# A minibinder against a phosphohistidine phosphatase

A histidine on a loop, with arginines and other histidines for company, marks the site on our target, a phosphohistidine phosphatase from Cytophagaceae. Every structure and outcome here is a computed prediction, with no affinity measurement behind it.

The target reads: MLDLILIRHAHAGPHIEPDFDRKLSSRGEIEAQQAAQVLKYSNHNPGLWLVSSAIRSHQTADILLESNSNLLLDRKNDPKWYEASGSLYQNYLELESCTTIYLVAHNPSISYLASYLSNTNIFMEPGNIVHLQWNKLDSWKEITKASASVNYHFYGK

The starting binder, 75 residues long, reads: MLEEIEELLRNKDLTVEEYRKILSRIFEAAEKAGLADDLSDFSRDDKRIAKDPEEARFAARIALEYLERLLRRRR

Co-folded model of the target and the binder:
């Protein structure tokens, strides 16, 4: 059984240079707090947190984990998620052994990955969560196009 | 302007470069509408678009869909 919880960082403030340092907006902080409640009541297992090093992704993960510290087995912050394609996201996931993964990262790559793996048209807005499941797979190396079911998509109302 | 982009995206046989040009046009439309910050992940980072035409087309399509949603919400 594999569980992938895809999280798009919440709404960010106005453009700055460098974009990598652009922070969450006040709206984005509220969005992340709402997403934290979804995680709290969704009966997820603890897992590996893979977080883009872009500041807005770090802030999103920090807010989520403030009320969900029980979901954290380990956290790996890495800038590779900031500039990677959705295909590269999948390649990076295939290197992991933890069967529950939380990925906090970016469009278009995260929406592409969600749509590719589930064969559904998924668009992730800021602060959205998509939970993909594989009931019969035990290795991330086995994930393929259209292999996942979508357990839920939280739109951040 | 967005109608022309929608027409271009009906063609599933474009190259990655052609999809990148379409994505740039979507970002320019977002800039004109004051929505560049909401779409910055799409226009700034060509590297997120793989060398695969299917992924490039997906990026352009979701950027257009997001811009259209944002424009509708401003009414």
């Amino acid at each position: 059984m594999l569980d992938l919880i895809l999280i798009r960082h919440a709404h960010a403030g106005p453009h700055i240079e460098p974009d990598f340092d652009r922070k969450l907006s006040s709206r984005g902080e509220i969005e992340a707090q709402q997403a934290a409640q979804v995680l709290k009541y969704s009966n997820h297992n603890p897992g590996l947190w893979l977080v883009s090093s872009a500041i807005r992704s770090h802030q999103t993960a920090d807010i989520l984990l403030e009320s969900n510290s029980n979901l954290l087995l380990d956290r790996k912050n890495d800038p590779k998620w900031y500039e990677a394609s959705g295909s590269l996201y999948q390649n990076y996931l295939e290197l992991e052994s933890c069967t529950t993964i939380y990925l906090v990262a970016h469009n278009p790559s995260i929406s592409y990955l969600a749509s590719y793996l589930s064969n559904t048209n998924i668009f992730m807005e800021p602060g959205n969560i998509v939970h993909l499941q594989w009931n019969k797979l035990d290795s991330w190396k086995e994930i393929t196009k259209a292999s996942a079911s979508v357990n839920y998509h939280f739109y951040g109302k | 302007m967005l109608e022309e982009i929608e027409e271009l995206l009906r063609n599933k046989d474009l190259t990655v470069e052609e999809y990148r040009k379409i994505l740039s046009r979507i970002f320019e439309a977002a800039e004109k509408a004051g929505l560049a910050d909401d779409l910055s992940d799409f226009s700034r980072d060509d590297k997120r678009i793989a060398k695969d035409p299917e992924e490039a087309r997906f990026a352009a399509r979701i950027a257009l869909e997001y811009l259209e949603r944002l424009l509708r919400r401003r009414r």

The binder meets the target mainly through helices 3 and 4. Each variant is made from the best design so far and compared with it.

## The far end of helix 4

What happens with E to K at position 28 and R to K at position 69? The variant ranks about the same and is set aside. Position 28 has no steady target contact either way. Lysine at 69 keeps arginine's salt bridge to the target's E125 but gives up its packing on F123.

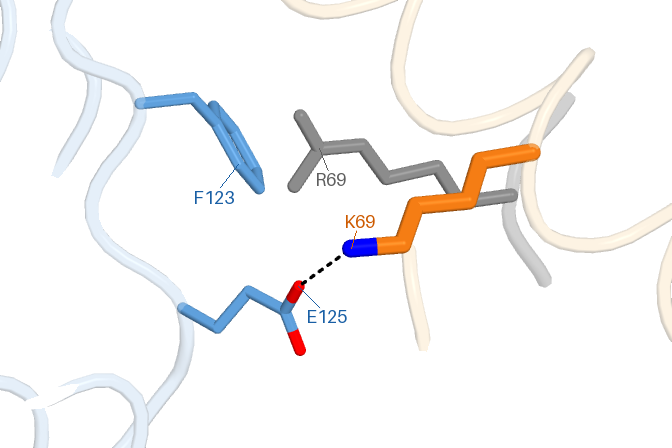
R to K at position 69 near the target's F123 and E125, with the old side chain gray, the new one orange and target residues blue. Here and below, any dashes link polar atoms that lie close in one sampled model; only those that persist from model to model count as bonds in the text.

And R to L at position 69? This is predicted to be harmless but no better, so arginine stays. Leucine loses the salt bridge and only grazes the target's F123 and E125, suggesting that a positive charge here is dispensable.

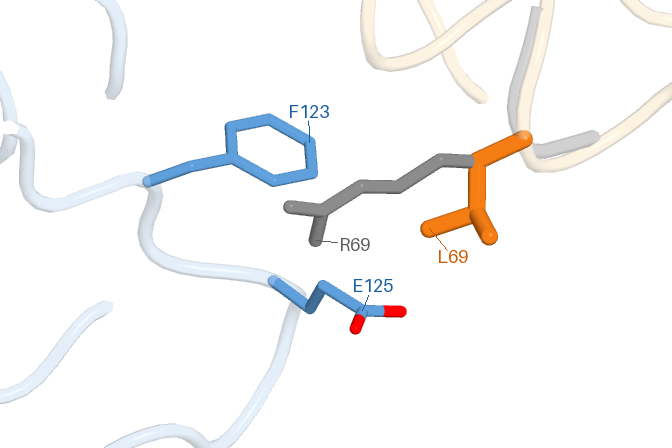
R to L at position 69, beside the target's F123 and E125.

## Helix 3 and the adjoining face of helix 4

What does D to F at position 45 do? It ranks better and is carried forward. The aspartate in helix 3 hardly reaches the target's Y82 and E83, whereas phenylalanine packs against P108. Aromatic rings sit well on proline, and removing an acid near E83 may also help. The binder's R44 gains a hydrogen bond and packing with the target's Y82.

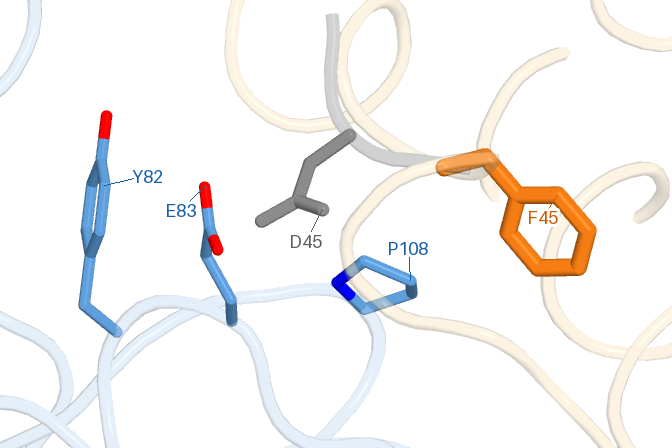
D to F at position 45, with the target's Y82, E83 and P108.

How about F to Y at position 42 with Y to E at position 66? The pair is predicted to be helpful, and both are kept. Tyrosine at 42 still lies on the target's P108 and adds a hydrogen bond to N107. Glutamate at 66 stays against the target's F123 and trades packing on E125 for a salt bridge to R8. Either new polar contact could explain the gain.

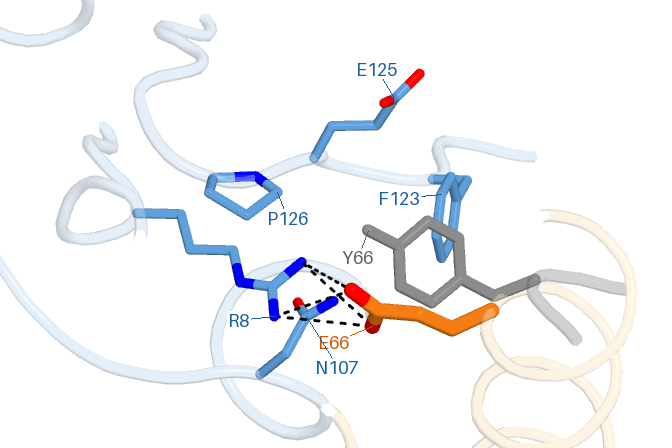
Y to E at position 66, among the target's R8, N107, F123, E125 and P126.

What follows from D to N at position 37, D to G at position 38 and E to Q at position 66? The variant ranks far worse and is dropped. Asparagine at 37 still contacts the target's P14 and the H15 backbone, but loses packing on H15 and a backbone hydrogen bond to R22. Glycine at 38 forfeits a hydrogen bond to the target's H11, and glutamine at 66 loses the R8 salt bridge. Stripping three acids from beside an arginine-rich site plausibly hurts, and glycine may loosen the helix, but the blame cannot be divided.

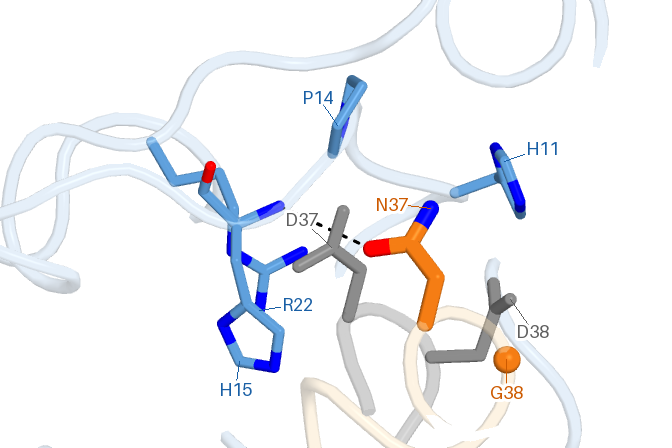
D to N at position 37 and D to G at position 38, with the target's H11, P14, H15 and R22.

Does E to D at position 55 make a difference? It ranks worse, so glutamate stays. From helix 4, glutamate hydrogen-bonds to the target's S87 and to the backbone of G86 and S87, and rests on Y112. Aspartate keeps only the S87 side-chain bond. The charge is unchanged, so the likely problem is shorter reach.

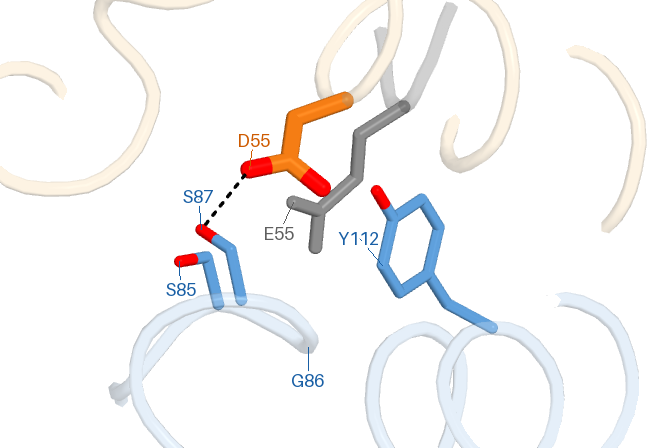
E to D at position 55, beside the target's S85, G86, S87 and Y112.

What of Y to L at position 42 with F to I at position 45? Together they are predicted to be harmful, and neither is kept. Isoleucine at 45 still touches the target's P108, but leucine at 42 loses tyrosine's hold on N107 and P108. The binder's D37 and D38 also lose hydrogen bonds, hinting that the rings help seat helix 3.

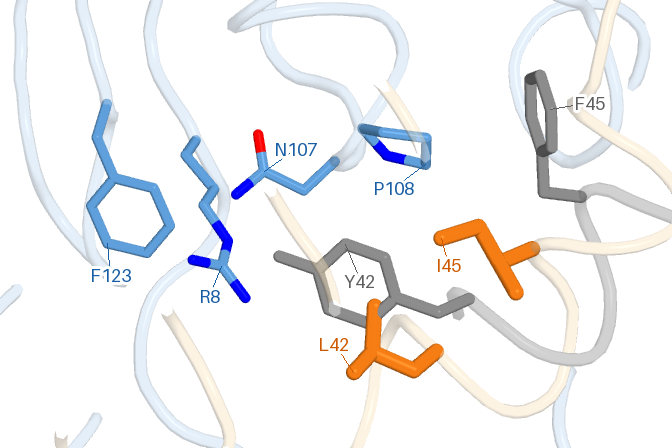
Y to L at position 42 and F to I at position 45, with the target's R8, N107, P108 and F123.

How does F to I at position 45 fare alongside E to K at position 54 and E to M at position 66? The variant ranks worse and is discarded. Isoleucine again meets the target's P108. Lysine at 54 breaks the salt bridge to the target's K145, and methionine at 66 packs on F123 and E125 but cannot pair with R8. The lost charge pairs are plausible causes, though isoleucine may contribute.

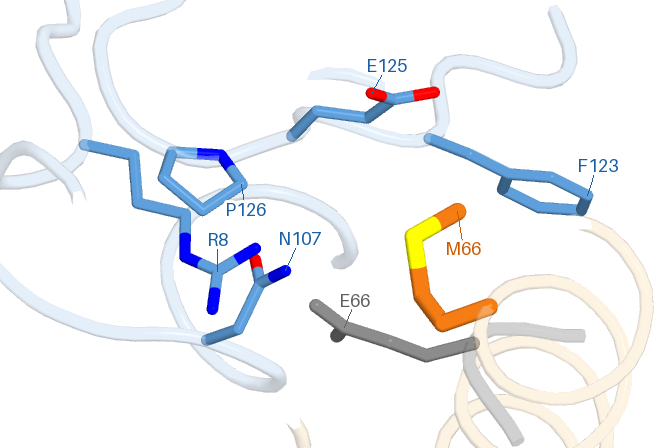
E to M at position 66, among the target's R8, N107, F123, E125 and P126.

## The F123 loop and the edges of the site

What comes of I to T at position 62 with R to L at position 69? This variant ranks better and becomes the best design so far. Threonine packs on the target's F123, as isoleucine does, while leucine rests against E125 without a salt bridge. Leucine alone makes no difference in the starting design, which points toward threonine or the combination. The contacts do not show why.

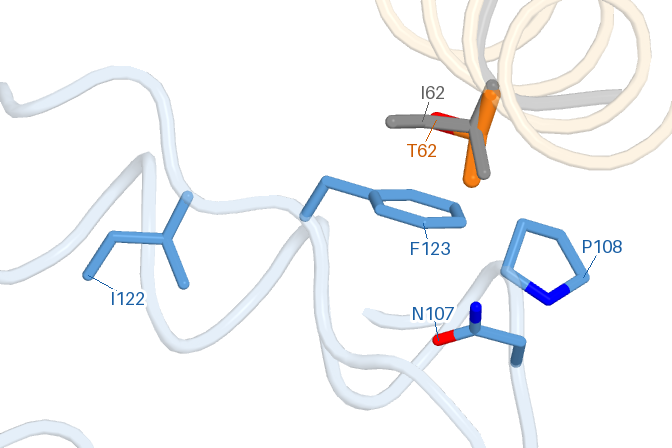
I to T at position 62, with the target's N107, P108, I122 and F123.

Suppose we make S to E at position 40, D to S at position 52 and L to K at position 69: what then? The result ranks worse and is left behind. Serine at 40 hydrogen-bonds to the target's R22; glutamate forms a salt bridge there and contacts H15, but comes close to the acidic D19. Position 52 loses its faint touch on the target's S87 and Y112, and lysine at 69 regains F123 packing and the E125 salt bridge. Repulsion from D19 may outweigh the gains, though no substitution is isolated.

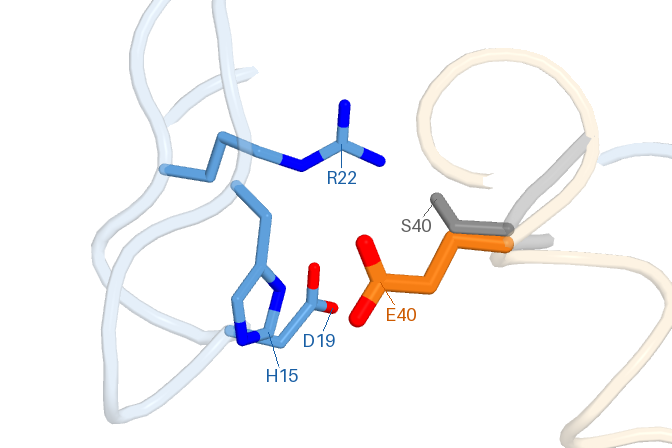
S to E at position 40, beside the target's H15, D19 and R22.

What about I to V at position 49, E to Q at position 65 and E to M at position 68? The ranking hardly moves, and none is adopted. Position 49, in a binder loop, goes from no steady contact to brushing the target's S85. Position 65 lies against the target's F123 either way, and 68 stays out of contact.

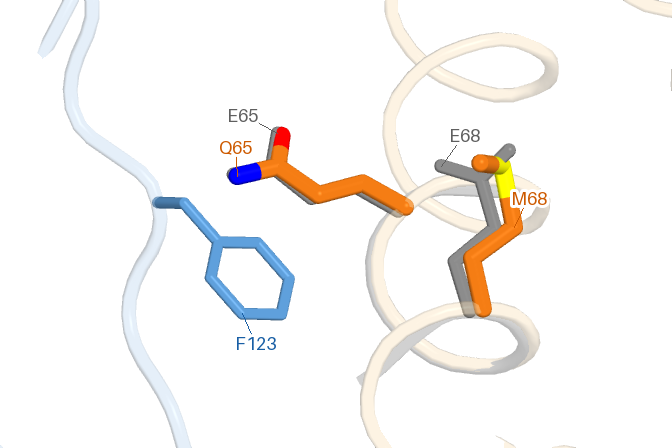
E to Q at position 65 and E to M at position 68, with the target's F123.

And E to Q at position 65 alone? It is predicted to be harmless, with no gain, so glutamate remains. The similarly shaped side chains both pack on the target's F123, which presumably needs no charge.

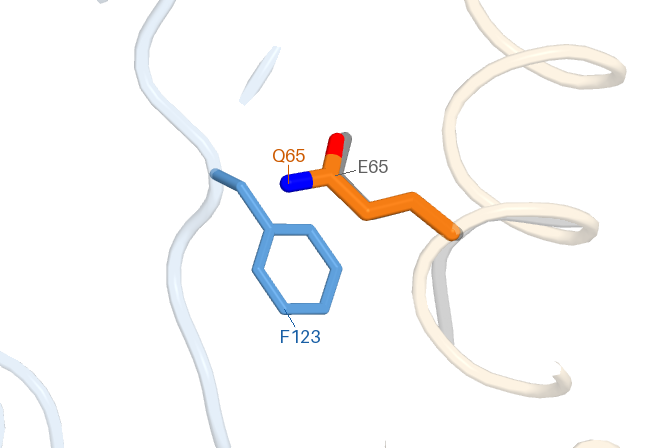
E to Q at position 65, beside the target's F123.

## The binder's loops and helix 1

What if D to N at position 46 and K to A at position 51 accompany E to Q at position 65? The variant ranks better, and all three carry forward. Neither 46 nor 51 steadily touches the target, before or after, and 65 stays on F123. Elsewhere, the binder's I49 settles against the target's E83 and A84, and the binder's D41 against the target's H106. Since glutamine alone is neutral, the other substitutions probably matter, perhaps by repositioning the loop after helix 3.

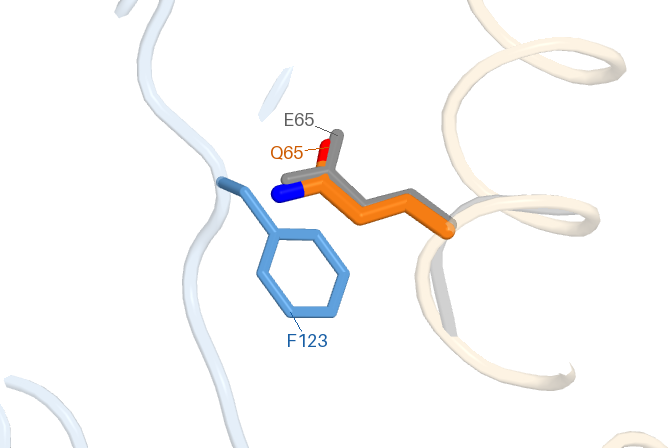
E to Q at position 65, shown with the target's F123.

How does K to P at position 12 turn out? It is predicted to be harmful, and lysine stays. Neither residue at this loop position contacts the target, and small shifts around the target's E83 and S85 offer no clear explanation. Proline may constrain the binder's backbone unfavorably.

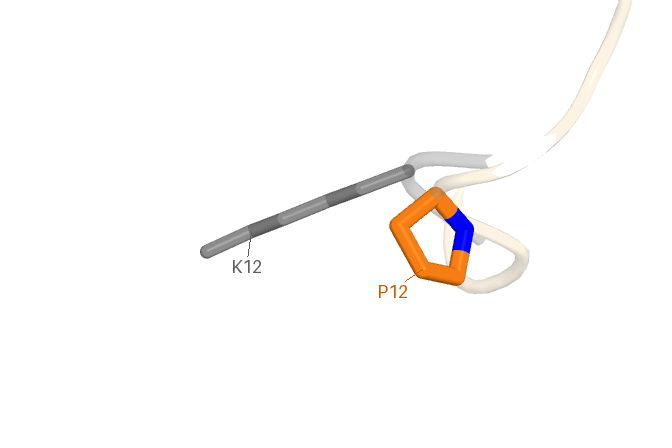
K to P at position 12, with no target residue close enough to be drawn.

What happens with L to A at position 8 and I to V at position 49? The variant ranks about level and is not retained. Position 8, in helix 1, is away from the interface, and valine covers the target's E83, A84 and S85 just as isoleucine does.

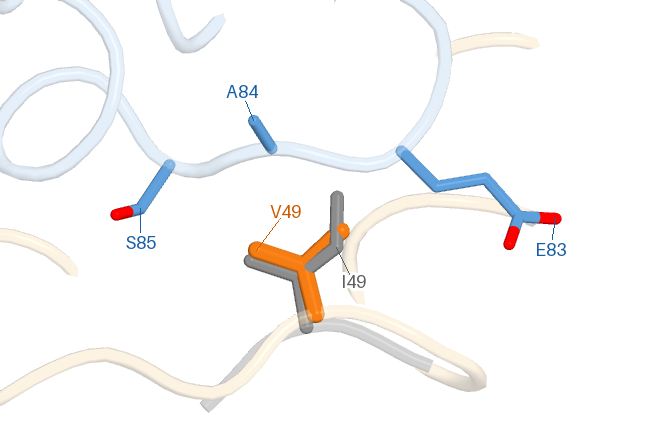
I to V at position 49, with the target's E83, A84 and S85.

And I to V at position 49 by itself? The predicted effect is neutral, so isoleucine stays. Both branched side chains meet the same target residues, and isoleucine's extra carbon appears unnecessary.

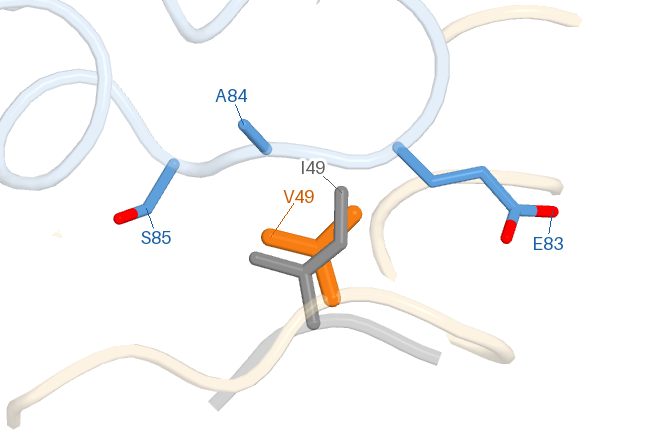
I to V at position 49, beside the target's E83, A84 and S85.

## The whole interface

The best design overall carries Y42, F45, N46, A51, T62, Q65, E66 and L69. It ranks far better than the start, with a confidently predicted interface.

Its sequence is: MLEEIEELLRNKDLTVEEYRKILSRIFEAAEKAGLADDLSDYSRFNKRIAADPEEARFAARTALQELELLLRRRR

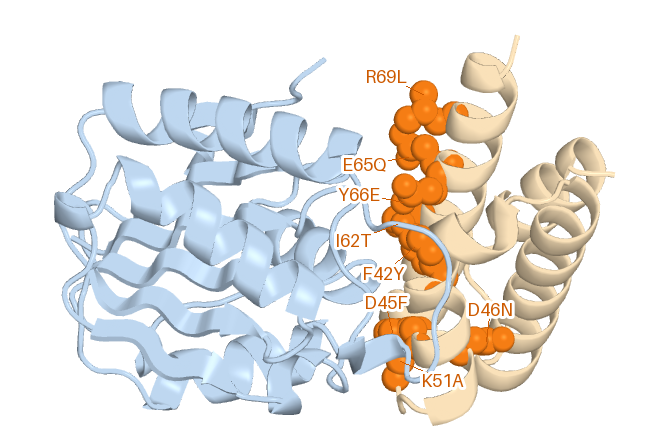
The final complex, with the target pale blue, the binder pale orange and side chains that differ from the start as orange spheres.

What does this target want from a binder? The predictions favor acids around its histidines and arginines: the binder's D37, D38, D41 and E66, though D41 is never varied. They favor binder rings at 42 and 45 over the target's N107 and P108, and a full-length glutamate at 55 reaching the target's G86 and S87. The binder's E54 pairs with the target's K145, and the binder's F58, also never varied, lies on the target's S111, Y112 and S115.

Threonine at binder position 62 appears to suit the target's F123. Position 65 accepts glutamate or glutamine, 49 isoleucine or valine, and 69 needs no charge. The predictions argue against aspartate at 55 and proline at 12. Less certainly, since these substitutions come in groups, they discourage removing the interface acids, replacing the rings with aliphatic side chains, or placing glutamate at 40 near the target's D19.